Replacements in an antibody Fv against the RimO TRAM domain

The target was the TRAM domain of the ribosomal protein uS12 methylthiotransferase RimO from Protochlamydia amoebophila.

Target sequence: KKMIGKKIAVVVEGYHPETELLMIGRHTGQCPDIDGQVLINDGRKVKAFGEIYTVEITDVADYDLVGHVI

Starting Fv, numbered sequentially along each chain: VH: QVQLVQSGGEVKKPGASVKVSCKASGYTDDSSYTSWVRQAPGQGLEWMGWIPPYFPHTKYAQKVQGRVSMTIDTHTSTANMELRSLRSDDTAVYYCAKGDLKRFTLSDYDDSYVWGQGTTVTVSS VL: DVVMTQSPLSLPVTLGQPASISCRSSQSLKSVLGKYLLSWFQQRPGQSPRRLIYKASNRASGVPDRFSGSGSGTDFTLKISRVEAEDVGVYYCMQDLKSSFTFGGGTKVEIK

All structures and outcomes were computed predictions, and none was measured by experiment.

1. The first variant had histidine in place of VL Val32, a CDR-L1 residue that lay against the target's His16 and Leu39. The modelled complex appeared about as stable as the starting design, which remained the current lead. Histidine kept only the Leu39 contact, so its larger ring apparently offered no advantage.

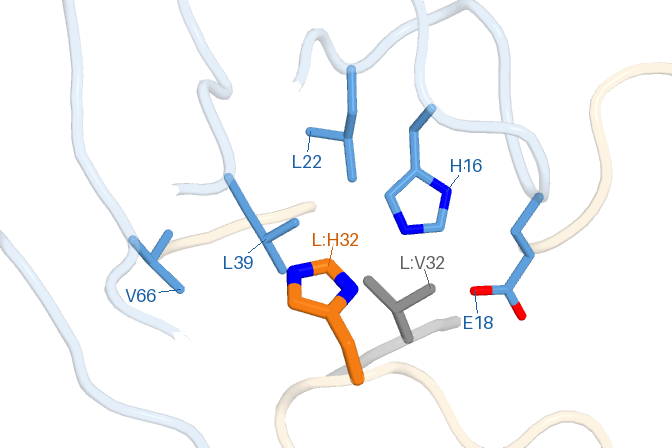
Histidine (orange) in place of VL Val32 (gray), with target residues (blue) including His16 and Leu39. These views use one predicted model apiece and draw its polar contacts as dashes; the description keeps to bonds found in a majority of the models.

2. This variant combined glutamate in place of VH Tyr54 (CDR-H2) with arginine in place of VH Leu101 (CDR-H3). Both old residues touched target Arg44; the tyrosine also covered Tyr15, Met23 and Gly43 and hydrogen-bonded to the Glu20 backbone. The binder was predicted to attach about as firmly as the current lead. Glutamate rested on Arg44 without forming a salt bridge, and arginine only grazed Asn41 and Arg44. The contacts did not explain why these losses cost so little.

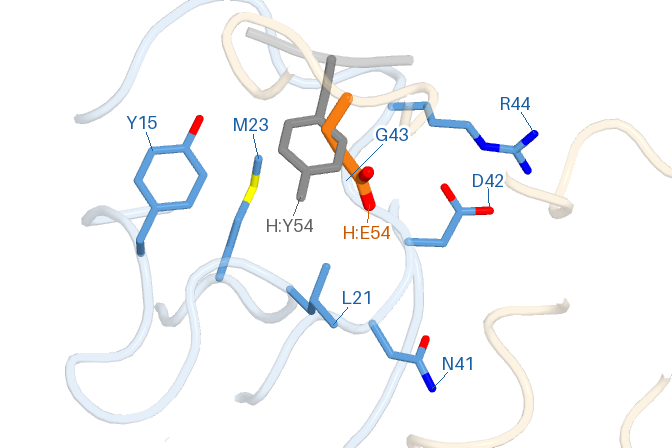
Glutamate in place of VH Tyr54, with target Tyr15, Met23 and Arg44.

3. Threonine went in place of VL Val32, the residue against target His16 and Leu39. In the model, the binder held the target about as tightly as before. Threonine, valine's polar counterpart, only brushed those residues, while VL Lys98 gained a salt bridge to target Glu18, perhaps compensating.

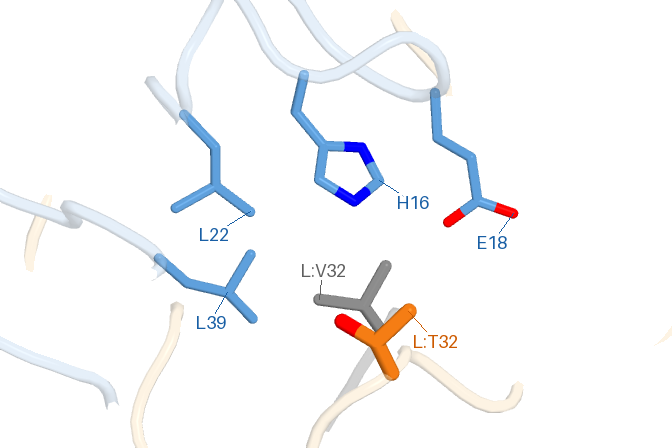
Threonine in place of VL Val32, with target His16, Glu18 and Leu39.

4. Glycine in place of VH Pro53, which rested on target Arg44, came with leucine in place of VL Val32, beside target His16 and Leu39. Predicted affinity roughly matched the current lead's. Glycine made no lasting contact, and leucine kept both of valine's. VH Phe55 took over target Tyr15 and Met23 from VH Tyr54, suggesting that either ring could cover that patch.

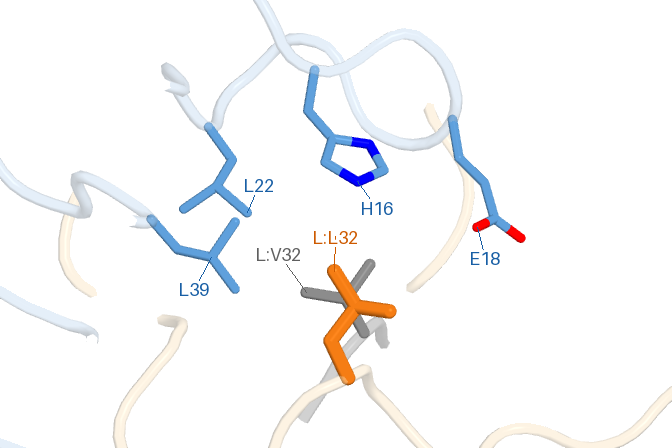
Leucine in place of VL Val32, with target His16 and Leu39.

5. Next came phenylalanine in place of VH Tyr54, removing the hydroxyl from the ring that spanned target Tyr15, Met23, Gly43 and Arg44. The replacement made little difference to predicted binding. Only the Arg44 contact survived, so tyrosine's other contacts, including its hydrogen bond to the Glu20 backbone, seemed dispensable in this design.

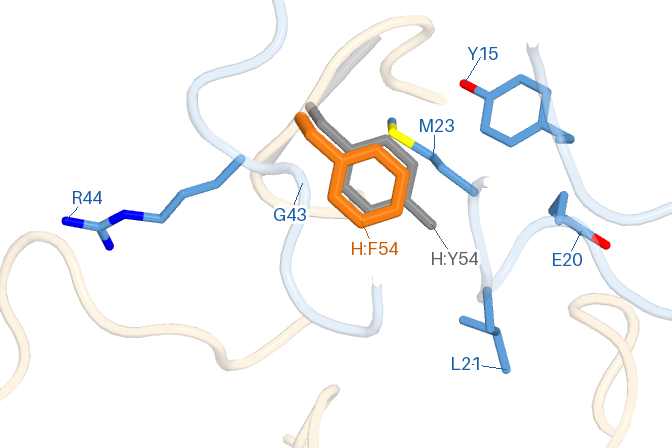
Phenylalanine in place of VH Tyr54, with target Glu20, Met23 and Arg44.

6. Leucine went in place of VH Phe104, which lay on target Thr19, Leu21 and Leu22 and hydrogen-bonded through its backbone to Asn41. The computed complex appeared about as stable as the current lead's. The leucine could not be placed reliably, however, so this was weak evidence that the ring was expendable.

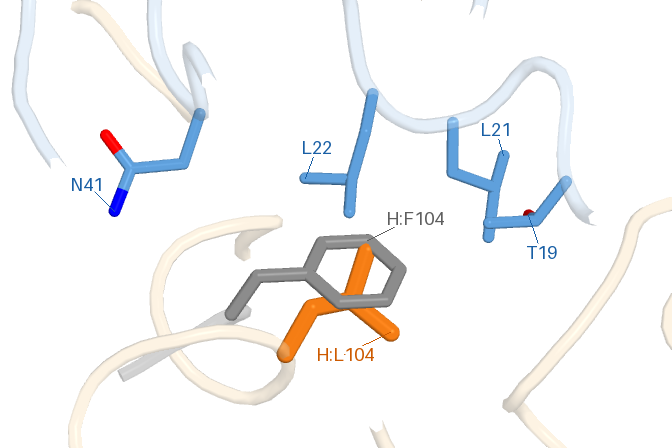
Leucine in place of VH Phe104, with target Thr19, Leu21, Leu22 and Asn41.

7. This variant had methionine in place of VH Phe55 and tyrosine in place of VL Leu97 (CDR-L3). Phe55 covered the target loop from Val46 to Phe49, and the two old backbones hydrogen-bonded to target Tyr15 and Thr19, respectively. The binder was expected to attach with similar firmness. Methionine, also hydrophobic, kept Val46, Lys47 and Phe49 but lost Ala48 and the Tyr15 bond. Tyrosine added a hydrogen bond to Glu18, possibly balancing that loss.

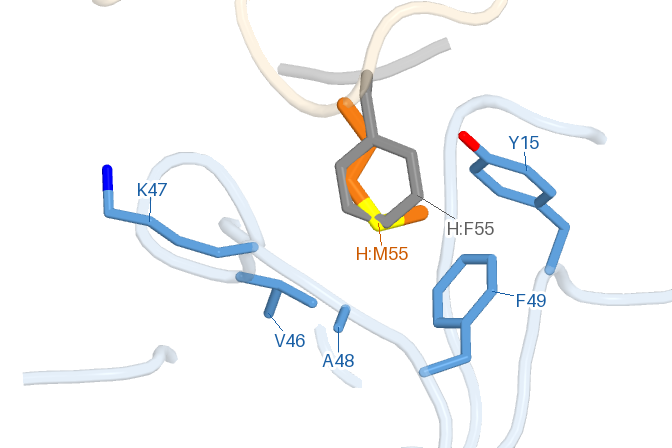
Methionine in place of VH Phe55, with target Val46, Lys47 and Phe49.

8. Alanine went in place of both VH Ser31 (CDR-H1), which grazed target Arg44, and VL Leu97, whose backbone bonded to target Thr19. The modelled binder held the target more tightly, and this variant became the current lead. VH Ala31 settled against target Asp42, VL Ala97 only skimmed Thr19, and VL Lys98 formed a salt bridge with Glu18. Small side chains may have let the loops sit better, though neither replacement was tested alone.

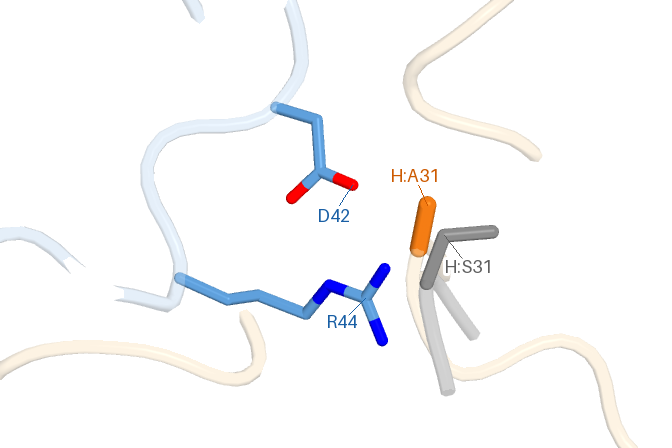
Alanine in place of VH Ser31, with target Asp42 and Arg44.

9. Tyrosine in place of VH Leu106, which touched target Asp59 and Ala61, was paired with asparagine in place of VL Ser31, which had no regular target contact. Predicted affinity increased, and both replacements entered the current lead. Tyrosine spread over the target's strand residues Asp59, Val60, Ala61 and Val66, with a backbone hydrogen bond to Asp59. Asparagine only brushed Glu18, but the neighbouring VL Val32 backbone now bonded to that residue. Either the wider coverage or a resettled CDR-L1 could have helped.

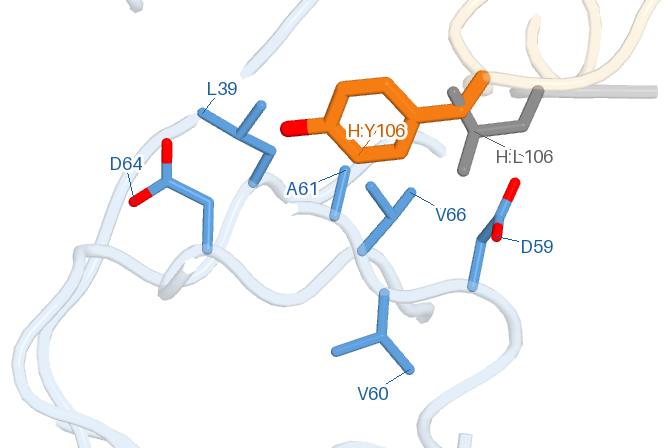
Tyrosine in place of VH Leu106, with target Asp59, Val60, Ala61 and Val66.

10. Next came leucine in place of VL Phe101, which rested on target Leu21. Predicted binding hardly changed. Leucine lost steady contact with the target, and VL Ser99 lost its hydrogen bond to Glu20. The return of the salt bridge from VL Lys98 to Glu18 may have offset this.

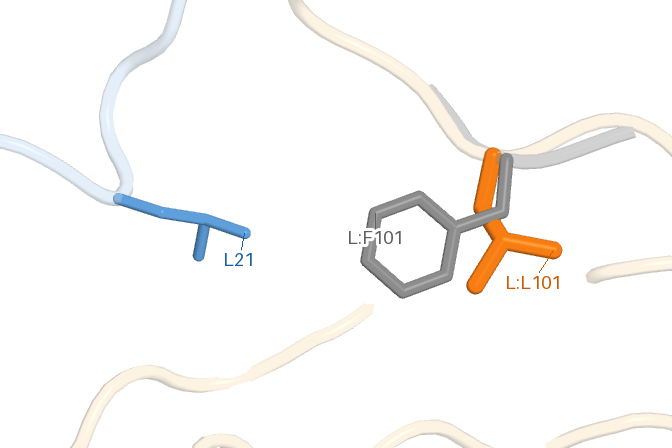
Leucine in place of VL Phe101, with target Leu21.

11. Leucine in place of VH Tyr106, which covered target Asp59 to Ala61 and Val66, came with valine in place of VL Ala97, which grazed target Glu18. The modelled complex appeared about as stable as the current lead's. Leucine retained Ala61 and Asp59, backbone bond included, while valine leaned on Glu18 and VL Leu33 reached Val66. The tyrosine ring therefore seemed unnecessary when other residues filled in.

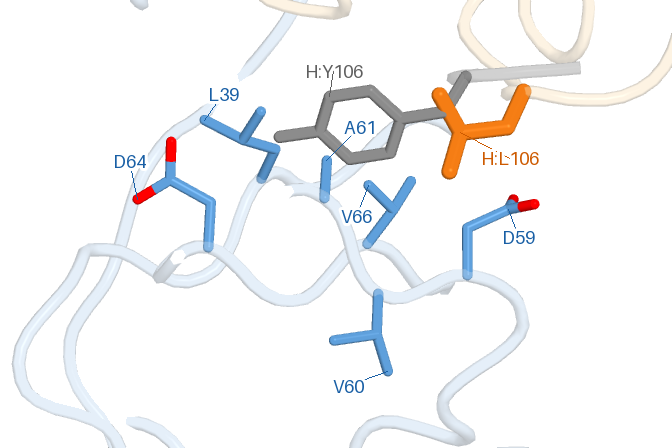
Leucine in place of VH Tyr106, with target Asp59, Ala61 and Val66.

12. Leucine went in place of VH Pro52, a CDR-H2 residue in glancing contact with target Leu21. The binder was predicted to attach far more firmly, and this variant became the current lead. Leucine packed against Leu21, VH Tyr54 hydrogen-bonded to the target's Gly43 backbone, and VH Phe55 settled on Tyr15. Since proline restricts backbone geometry, removing it may have let the loop fit better.

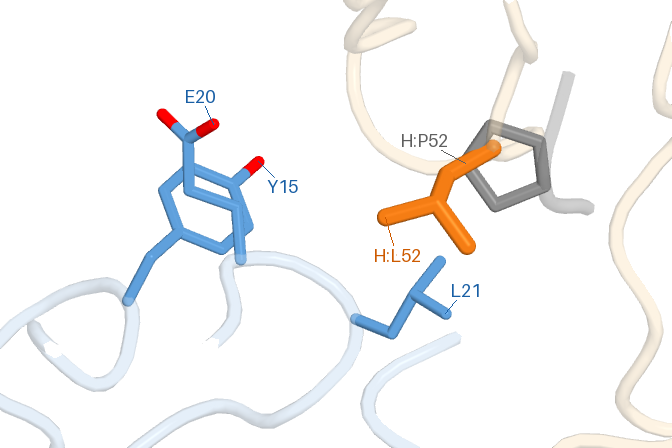
Leucine in place of VH Pro52, with target Tyr15, Glu20 and Leu21.

13. This variant had asparagine in place of VH Tyr54, then on target Met23, Gly43 and Arg44, and tyrosine in place of VH Leu101, then on target Leu21. In the model it bound less tightly and was dropped. Asparagine hydrogen-bonded to the Gly43 and Val46 backbones, but tyrosine left Leu21 for Asn41 and Asp42, and VH Lys102 came close to the target's Arg44. Lost hydrophobic contact and repulsion between these positive charges were plausible causes, though the replacements were not separated.

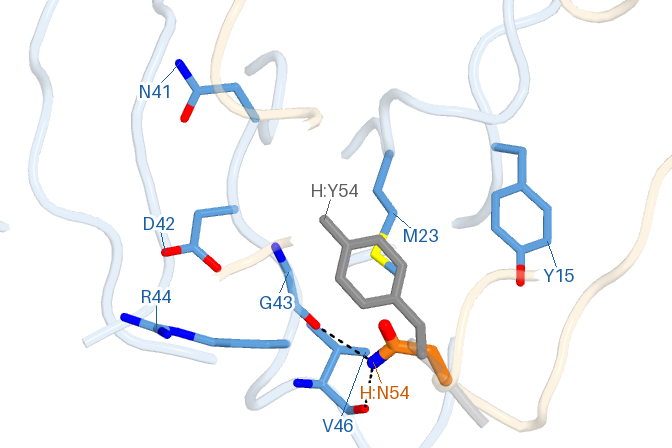
Asparagine in place of VH Tyr54, with target Met23, Gly43, Arg44 and Val46.

14. Serine went in place of VH Leu52, which packed against target Leu21. Predicted affinity roughly matched that of the current lead, which was kept. Serine only grazed Leu21, suggesting that the large gain in variant 12 owed more to removing proline than to leucine's packing.

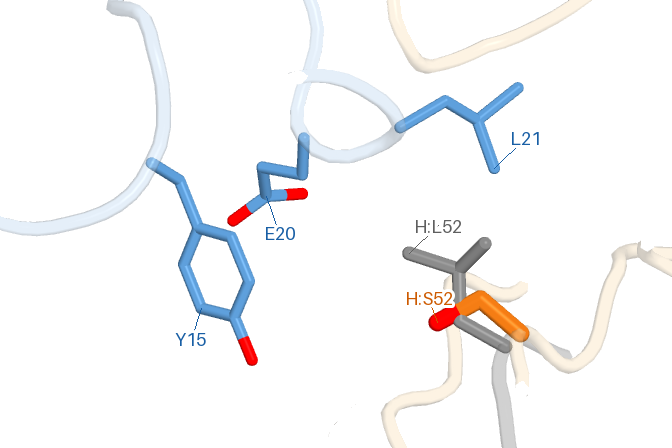
Serine in place of VH Leu52, with target Leu21.

15. Next came tyrosine in place of VL Leu33, which sat on target Leu39. The replacement hurt predicted binding and was not kept. Tyrosine lay on Ala61 and Val66 instead, while VH Tyr106 lost target Ala61 and VL Val32 lost His16. The bulky ring probably competed for surface that the binder already covered.

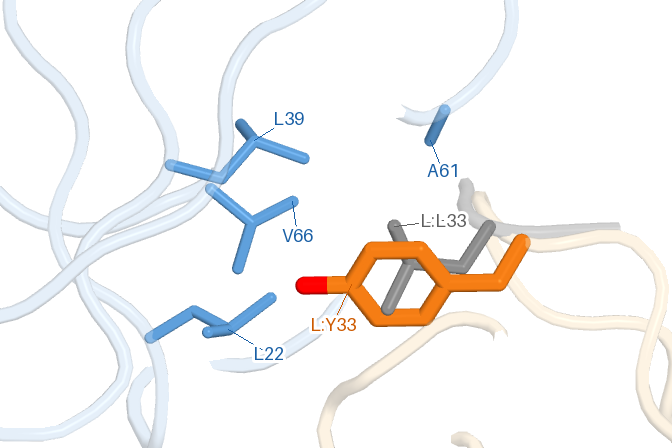
Tyrosine in place of VL Leu33, with target Leu39, Ala61 and Val66.

16. Lysine in place of VH Leu52, against target Leu21, was combined with leucine in place of VH Tyr106, on target Asp59 and Ala61. The computed complex appeared less stable, so the current lead stood. Leucine kept tyrosine's contacts, and lysine touched Leu21 and bonded to the Glu20 backbone, but hydrogen bonds to target Arg44 and Gly43 and the Glu18 salt bridge disappeared. As variant 11 had tolerated this leucine, a charge beside hydrophobic Leu21 was the likelier, though unproven, cause.

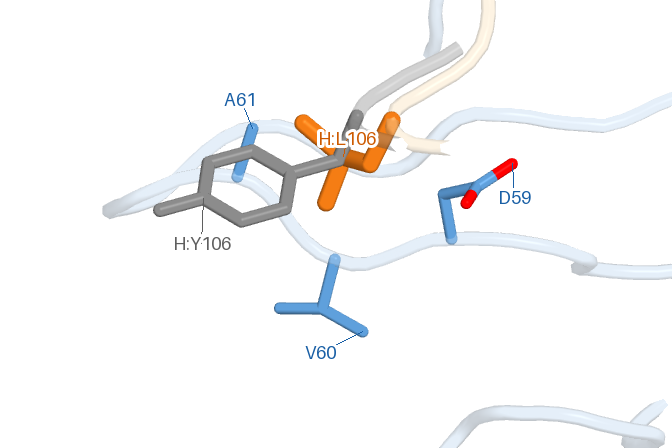
Leucine in place of VH Tyr106, with target Asp59, Val60 and Ala61.

The best design was variant 12, carrying VH Ala31, Leu52 and Tyr106 and VL Asn31 and Ala97. Its interface was modelled with confidence, and its predicted binding was far better than the starting design's.

Final Fv: VH: QVQLVQSGGEVKKPGASVKVSCKASGYTDDASYTSWVRQAPGQGLEWMGWILPYFPHTKYAQKVQGRVSMTIDTHTSTANMELRSLRSDDTAVYYCAKGDLKRFTYSDYDDSYVWGQGTTVTVSS VL: DVVMTQSPLSLPVTLGQPASISCRSSQSLKNVLGKYLLSWFQQRPGQSPRRLIYKASNRASGVPDRFSGSGSGTDFTLKISRVEAEDVGVYYCMQDAKSSFTFGGGTKVEIK

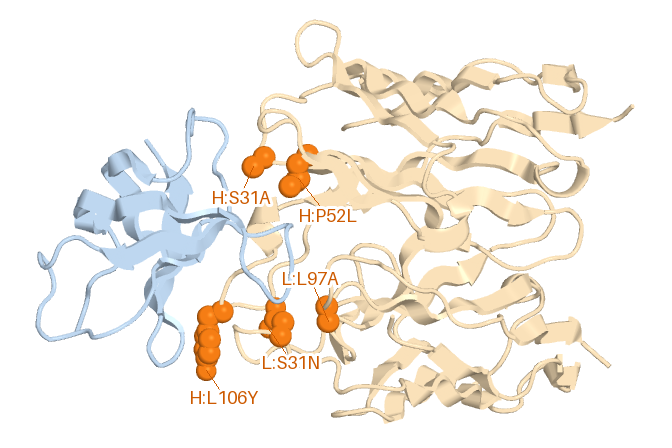
The final complex, with the target pale blue, the binder pale orange and the changed side chains as orange spheres.

The predictions favored a largely hydrophobic cluster around the target's Leu21, supplied by VH Tyr33, Trp50, Leu52, Leu101 and Phe104 and VL Phe101. The clearest preference was at VH 52, for leucine or serine over proline. Around this centre, they favored aromatic or aliphatic side chains at VH 55 for the target's Val46 to Phe49 loop and at VH 106 for its Asp59 to Ala61 strand, and leucine at VL 33 for Leu39. Alanines at VH 31 and VL 97 helped as a pair, as did VH Tyr106 with VL Asn31.

Charged target residues met opposite charges in the final model: Glu18 with VL Lys98, Glu20 with VH Lys59, and Arg44 with VH Asp29, although none of these binder residues was varied. VL 32 tolerated several side chains. The predictions argued against tyrosine at VL 33 and, less conclusively, against lysine at VH 52 and changes that uncovered target Leu21 or brought a positive charge near Arg44.